The starting design was a 66-residue minibinder that laid two helices across strands and loops of its target, a fungal hypersensitive response-inducing protein. All structures and binding effects described here were predicted by computation, and none was measured.

Target sequence: MQFFATALLAASAVSAAAIKRDVVFSVSDFSAACIAHSTQCSYSFGVIQPGTMETTPVTCSAMVTANNDGTLPDVTDGTCENSSRTWTVTRGDAGLLFTVSQQVTPSSAQSGSYTIPSSDLTKSDAPNAAVESYTGPTAFDLQ

Starting design: DDSSQSSSMSRSQILREFFQNLVSLFRQFMRKMRRAGGDDSSVRRVMRRYMRELERMIEYYFEQLQ

Backbone model:
């Protein structure tokens, strides 16, 4: 029995032992928060390719305008310092789909993703700032 | 300084990324070969794809070093 079909759910509870995927990138020091009394949200993280000689994380960040309801916005053109890696954030039903990619030929890229569950997204109930922030683990793998 | 240009990579960055991605591609190839489990058509497909991707990666980074 070599493998199972590809209908893989992103939640770790579902995939705990059934199907393994290769880790493409490892993320560290991840933070995402909309800034109180600002129209801006901040994304910041470090990323490495595990299983290579890379030991110093590449730093990636963005300041982006919050959604009208104070939630973390999509990012379509995320960049990284001194790196060709790019990243995106896309809100969906399960939470935020976070993807890091690196083009390695003119027509192909290495790409890994992690779905940030809605349960790790918290809205502040501060008197004048109902802003969304990420409150989950600061390190995780992208598959 | 080449490190200050955001849209183009310095020679040291190009070489670093090239070697890192060669290692990554080879490790992906090895994992895919293990998953093929000795099935002849799967092995040929995995090998053909790896050789094609490797050639294209070399060309991609070599052009940037010119």
């Amino acid at each position: 029995m070599q493998f199972f079909a590809t209908a893989l759910l992103a939640a770790s509870a579902v995939s705990a032992a059934a199907i393994k995927r290769d880790v493409v990138f490892s993320v560290s020091d991840f933070s995402a928060a909309c800034i109180a009394h600002s129209t801006q949200c901040s994304y910041s993280f470090g990323v490495i390719q595990p299983g290579t000689m890379e030991t110093t994380p590449v730093t990636c960040s963005a300041m982006v305008t919050a959604n009208n309801d104070g939630t973390l916005p999509d990012v379509t053109d995320g960049t990284c310092e001194n790196s060709s890696r790019t990243w995106t954030v896309t809100r969906g039903d399960a939470g935020l789909l976070f993807t890091v990619s690196q083009q390695v030929t003119p027509s192909s890229a290495q790409s890994g993703s992690y779905t940030i569950p809605s349960s790790d997204l918290t809205k502040s109930d501060a008197p004048n700032a109902a802003v969304e922030s990420y409150t989950g683990p600061t390190a995780f793998d992208l598959q | 300084d080449d490190s200050s240009q955001s849209s183009s990579m310095s020679r040291s960055q190009i070489l670093r990324e090239f070697f890192q991605n060669l290692v990554s591609l080879f490790r992906q190839f090895m994992r895919k070969m293990r998953r093929a489990g000795g099935d002849d058509s799967s092995v040929r497909r995995v090998m053909r794809r790896y050789m094609r991707e490797l050639e294209r990666m070399i060309e991609y980074y070599f052009e940037q070093l010119q």

The binder's first helix made mostly polar contacts, running from target Asn82 and Ser84 at one end to target Asp22 at the other. Its second helix rested on the target stretch from Gln103 to Pro106. Each step mutated the parent sequence, meaning the best binder so far.

The first step combined Glu17Gln, Asn21Gln and Tyr61Lys. Glu17 had hydrogen-bonded to target Ser84 and Gln102, Asn21 had bonded to target Gln49 and leaned on Val104, and Tyr61 had grazed target Gln103 and Val104. The mutations were predicted to destabilize the complex greatly, and no reliable binding arrangement emerged. They may have upset closely fitted hydrogen bonds.

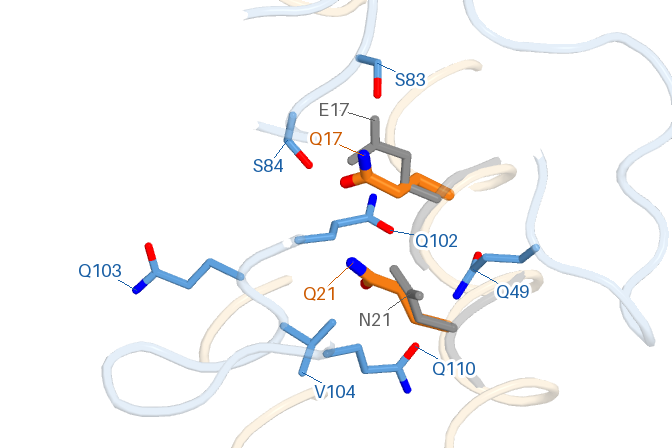
Asn21Gln and Glu17Gln are overlaid on the parent pose near target Gln49, Ser84 and Gln102, with old side chains gray, new ones orange and target residues blue. In every panel, a dashed line is a polar contact in that particular model; the discussion ignores those that don't recur across predictions.

Next, Glu53Ala replaced a hydrogen-bond partner of target Ser108, and Arg56Ile a side chain lying against target Thr105. Strong destabilization was predicted, and the binder could not be placed with confidence. Either contact might have mattered, since the two changed together.

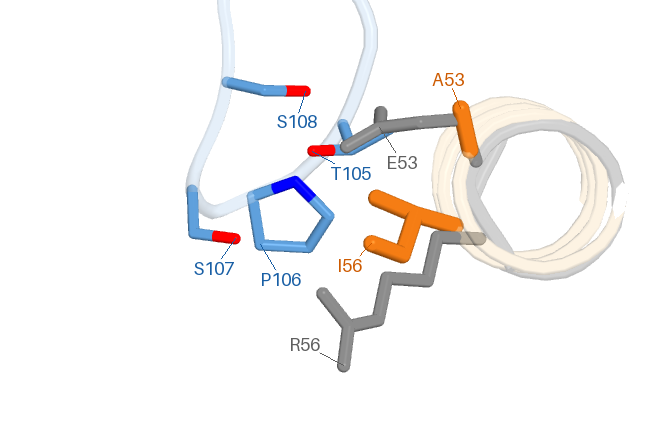
Arg56Ile and Glu53Ala are drawn on the parent pose beside target Thr105 and Ser108.

The third step made Arg35Gln, Arg56Tyr and Tyr61Arg. Arg35 had no steady partner, while Arg56 and Tyr61 bordered target residues 103 to 105. This set was predicted to destabilize the complex and left its geometry uncertain. Perhaps the altered second helix fitted that strand less well.

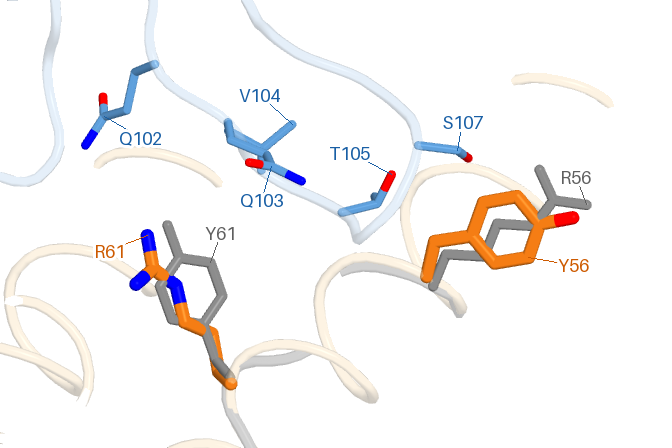
Arg56Tyr and Tyr61Arg are overlaid on the parent pose along target Gln102 to Thr105.

Ser3Tyr, Val23Ile and Met51Leu followed. Of the old residues, only Val23 reached the target, brushing its Gly51 and Thr52. Predicted stability was essentially unchanged, so the parent sequence stayed. The larger Ile23 settled against target Thr52, with no evident net benefit in this combination.

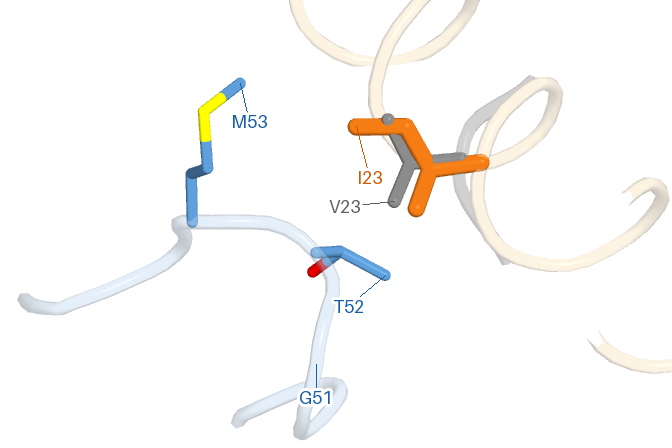
Val23Ile is shown beside target Gly51, Thr52 and Met53.

The fifth step joined Ser3His and Arg16His, at positions without steady contacts, to Arg27Gln. Arg27 had lain against target Gly51 and hydrogen-bonded to its backbone. The complex was predicted to be much less stable, with no dependable pose. Arginine is a long, charged donor well suited to backbone carbonyls, and glutamine may have fallen short.

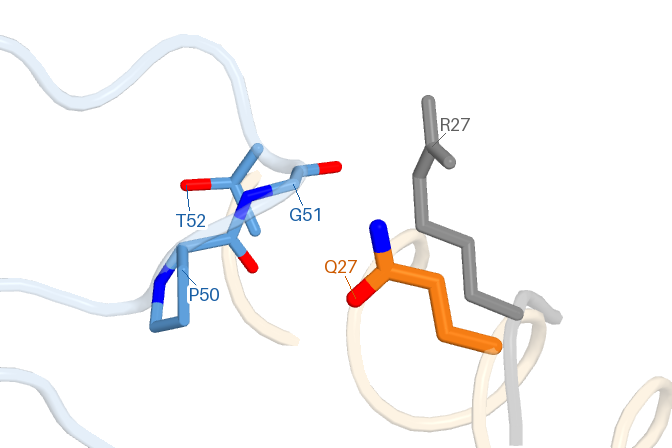
Arg27Gln is drawn on the parent pose near target Pro50, Gly51 and Thr52.

Then came Met9Leu, Met30Glu and Tyr60Phe. Met9 had touched target Ser84, Met30 had no regular partner, and Tyr60 had covered target Gln103 to Pro106. Together they were predicted to stabilize the complex, and all three entered the parent sequence. Leu9 spread across target Asn82, Ser83 and Ser84, Phe60 kept the ring's contacts without the hydroxyl, and binder Asn21 gained a hydrogen bond to target Gln102. Broader packing plausibly helped, although no mutation was tested alone.

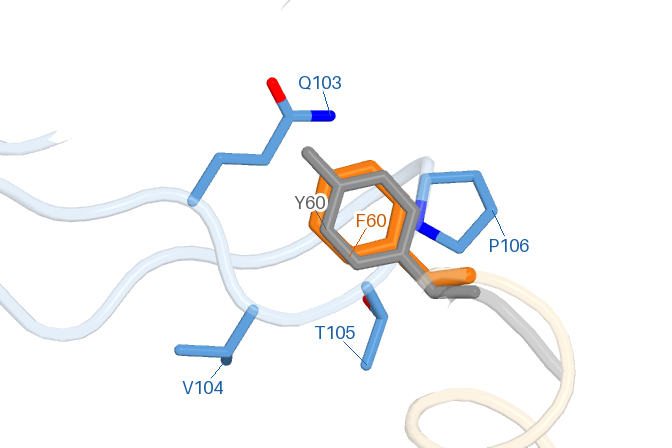
Tyr60Phe is shown against target Gln103, Val104, Thr105 and Pro106.

The seventh step introduced Leu9Pro, Arg56Val and Met57Glu, where the old side chains met the target's Asn82 loop, Thr105 and Val104, respectively. The prediction was severe destabilization, without a trustworthy pose. Placing a charge against nonpolar valine could have been costly, as could shortening the other two side chains.

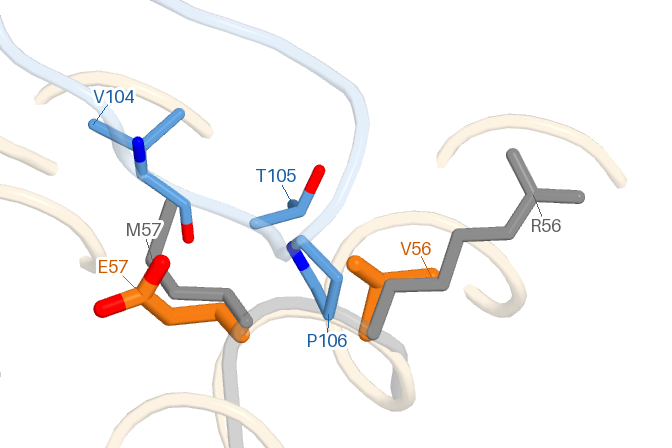
Arg56Val and Met57Glu are overlaid on the parent pose by target Val104, Thr105 and Pro106.

Leu9Ile was then paired with Arg31Ile. Leu9 had rested on target Asn82 to Ser84, and Arg31 had formed a salt bridge with target Asp22. The pair was predicted to destabilize the complex sharply, leaving the binder's position unresolved. Loss of the charge pair was one likely cause, though isoleucine's different branching at position 9 might also have hurt.

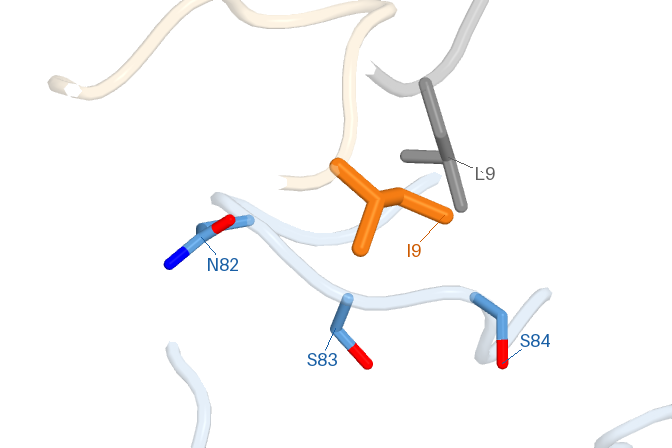
Leu9Ile is shown beside target Asn82, Ser83 and Ser84.

The ninth step made Ser24Ala, Arg35Lys and Phe60Met. In this parent, Ser24 hydrogen-bonded to target Gln49 and Gln110, Arg35 paired with target Asp22, and Phe60 spanned target Gln103 to Pro106. Destabilization was predicted. The binder shifted: Ala24 met target Val104, Lys35 held no salt bridge, and Met60 retained only target Thr105 and Pro106. New hydrogen bonds formed elsewhere, but Glu17 lost its bond to target Gln102 and Asn21 its bond to target Gln49. A flat ring may have seated the helix better than flexible methionine.

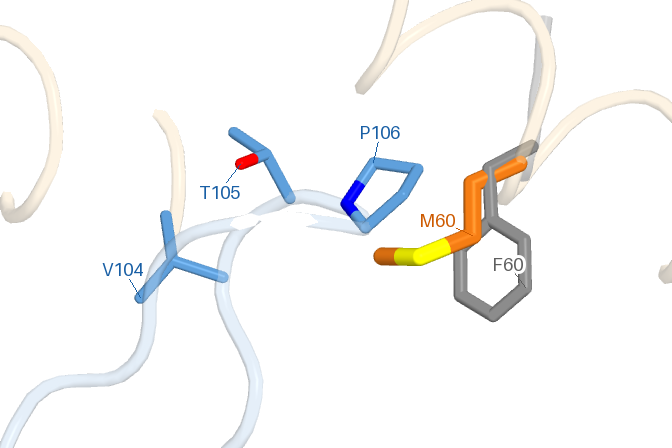
Phe60Met is shown near target Val104, Thr105 and Pro106, with the old binder laid onto the new pose.

Asn21Arg, Val23Phe and Arg27Leu came next. Asn21 had bonded to target Gln49 and Gln102, Val23 had touched target Thr52, and Arg27 had held the backbone of target Gly51. These mutations were predicted to destabilize the complex heavily, and no clear pose remained. Leucine could not replace arginine's hydrogen bond, and the two larger residues may have crowded the interface.

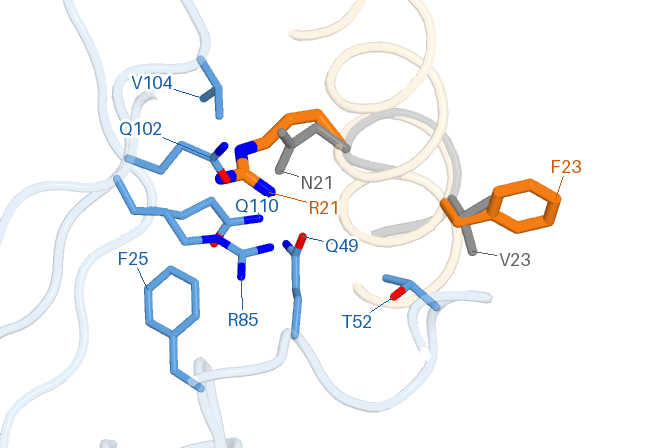
Asn21Arg and Val23Phe are drawn on the parent pose among target Gln49, Thr52, Gln102 and Val104.

The eleventh step applied Arg31Asn to the partner of target Asp22, and Phe60His and Tyr61Met to the rings beside target Gln103 and Val104. A large loss of stability was predicted, with no convincing placement. Removing a salt bridge and making a packing ring more polar could both have contributed.

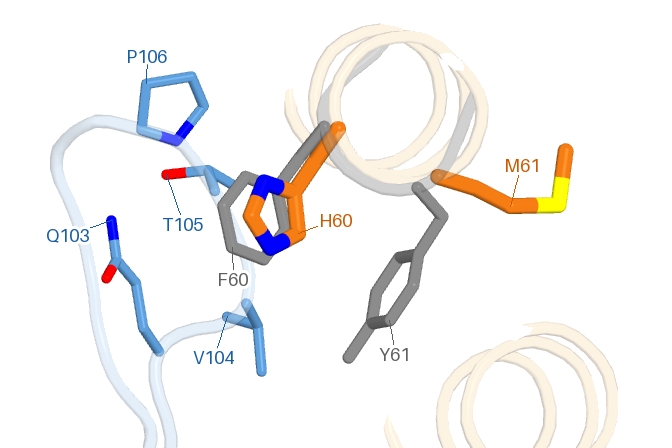
Phe60His and Tyr61Met are overlaid on the parent pose along target Gln103 to Pro106.

Gln20Asn was then combined with Val23Ile, replacing residues that lay against target Glu54 and Thr52, respectively. The pair was predicted to stabilize the complex and was carried forward. Asn20 touched target Thr52 and hydrogen-bonded to the backbone of target Met53, while Ile23 contacted both. Val23Ile had earlier belonged to a neutral set, which suggested that the shorter amide mattered, alone or with its neighbor.

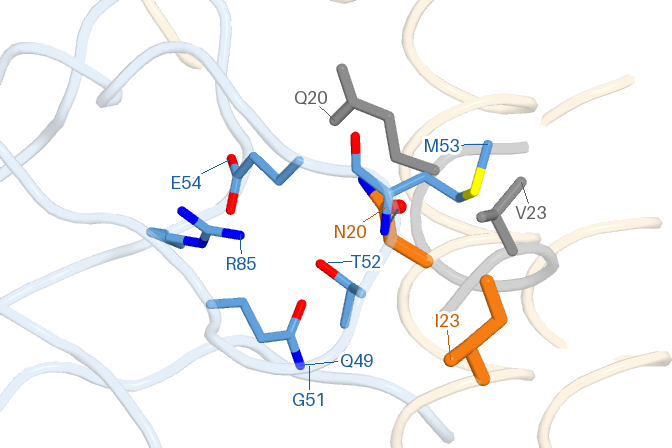
Gln20Asn and Val23Ile are shown by target Thr52, Met53 and Glu54.

The thirteenth step brought Ser24Ala, Arg34Glu and Glu53Ile. Ser24 had bonded to target Gln49 and Glu53 to target Ser108, whereas Arg34 had no lasting contact. The set was predicted to stabilize the complex, and this variant became the parent sequence. Ala24 and Ile53 only skimmed the target, but Asn20 gained a hydrogen bond to the backbone of target Glu54. The two lost bonds were apparently dispensable, perhaps because exposed polar groups are served nearly as well by water.

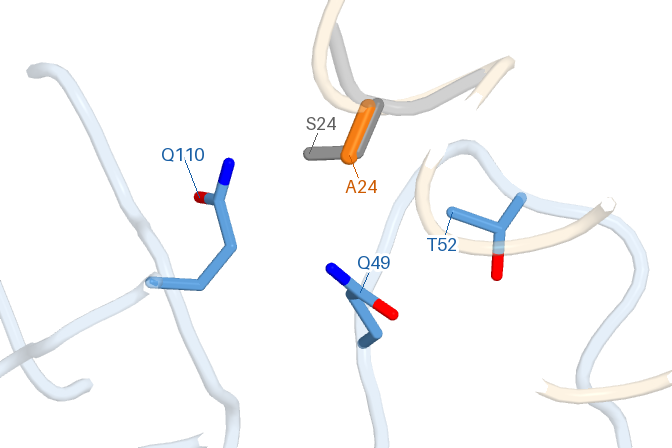
Ser24Ala is shown among target Gln49, Thr52 and Gln110.

Gln13Leu and Arg31Phe followed, at residues that had bonded to the backbone of target Asn82 and paired with target Asp22. Here the complex was predicted to be strongly destabilized. Leu13 lay against target Asn82 and Ser83, and Phe31 scarcely reached target Lys20 and Asp22. The binder moved, bringing Tyr61 onto target Val104 and lifting Leu9 off the target loop. The lost polar contacts had probably helped hold the first helix in register.

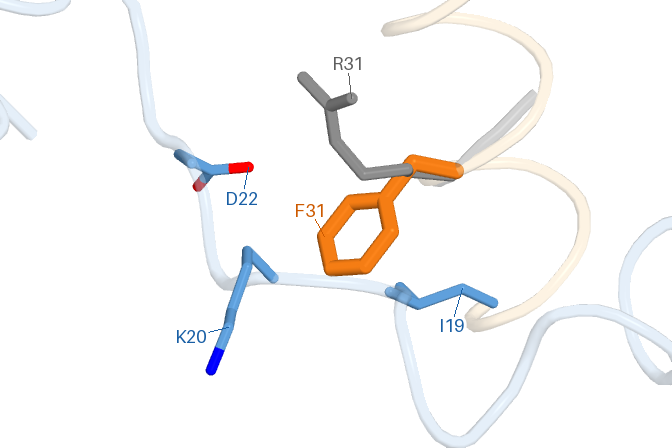
Arg31Phe is shown near target Ile19, Lys20 and Asp22, with the old binder laid onto the new pose.

The fifteenth step made Gln5Leu, Gln13His and Asn21Ser. Gln5 had no steady partner, Gln13 bonded to target Asn82, and Asn21 linked target Gln49, Gln102 and Val104. Pronounced destabilization was predicted. His13 still touched target Asn82 but lacked the backbone bond. Ser21 bonded to target Gln102 and, through its own backbone, target Gln110, giving up the other contacts. Although binder Tyr61 gained a bond to target Gln102, Glu17 lost its own, and Gln28 released target Gln110. The polar network seemed to depend on exact side-chain shapes.

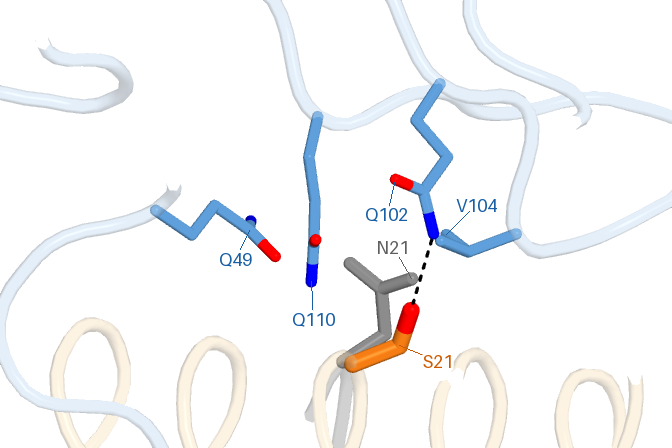
Asn21Ser is shown among target Gln49, Gln102, Val104 and Gln110.

Asp2Leu, Gln13His and Arg56Glu were tried together. Asp2 made no consistent contact, Gln13 held target Asn82, and Arg56 leaned on target Thr105. The combination was predicted to destabilize the complex. Both His13 and Glu56 preserved the packing, so the missing backbone bond at position 13 or the reversed charge at 56 may have been responsible.

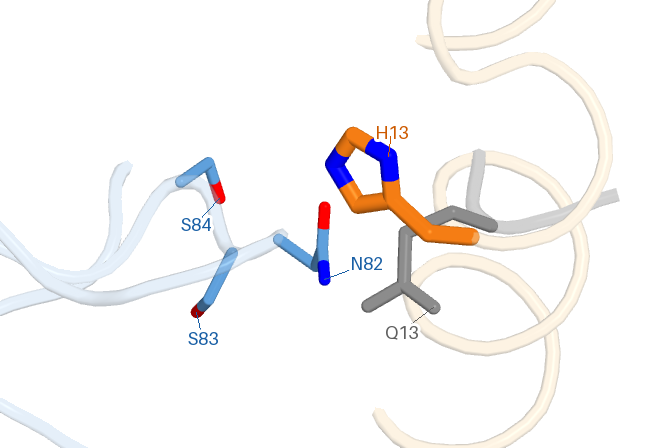
Gln13His is shown beside target Asn82, Ser83 and Ser84.

The best design was therefore that of the thirteenth step, carrying Met9Leu, Gln20Asn, Val23Ile, Ser24Ala, Met30Glu, Arg34Glu, Glu53Ile and Tyr60Phe. Its complex was confidently modelled and predicted to be far more stable than the starting one.

Final design: DDSSQSSSLSRSQILREFFNNLIALFRQFERKMERAGGDDSSVRRVMRRYMRILERMIEFYFEQLQ

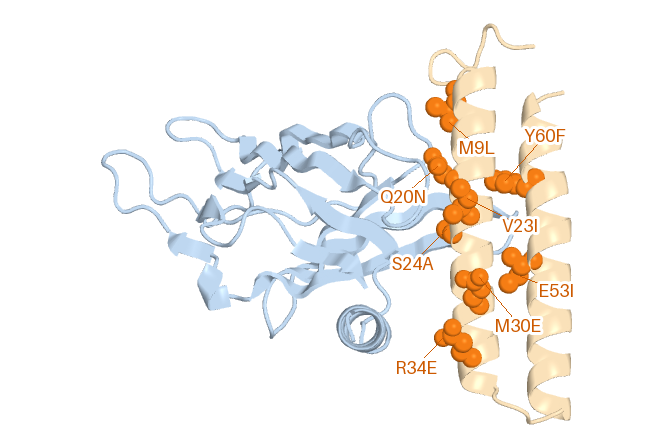
The whole final complex is shown with the target pale blue, the binder pale orange and side chains that differ from the start as orange spheres.

Against this target, the predictions favored a first helix with well-matched polar groups: Gln13, Glu17, Asn20 and Arg27 bonding to the target's loop backbones, Asn21 bridging target Gln49 and Gln102, and Arg31 and Arg35 pairing with target Asp22. They also favored nonpolar packing by Leu9 on the target's Asn82 loop, Ile23 on target Thr52 and Met53, Met57 on target Val104, and aromatic Phe60 across target Gln103 to Pro106, with Arg56 retained alongside. Binder positions 24 and 53 needed no hydrogen bond. Because mutations came in groups, individual preferences remained inferences, but the predictions disfavored every set that resized Asn21, replaced Gln13, removed an interface arginine, or put a charge at position 57 or 61.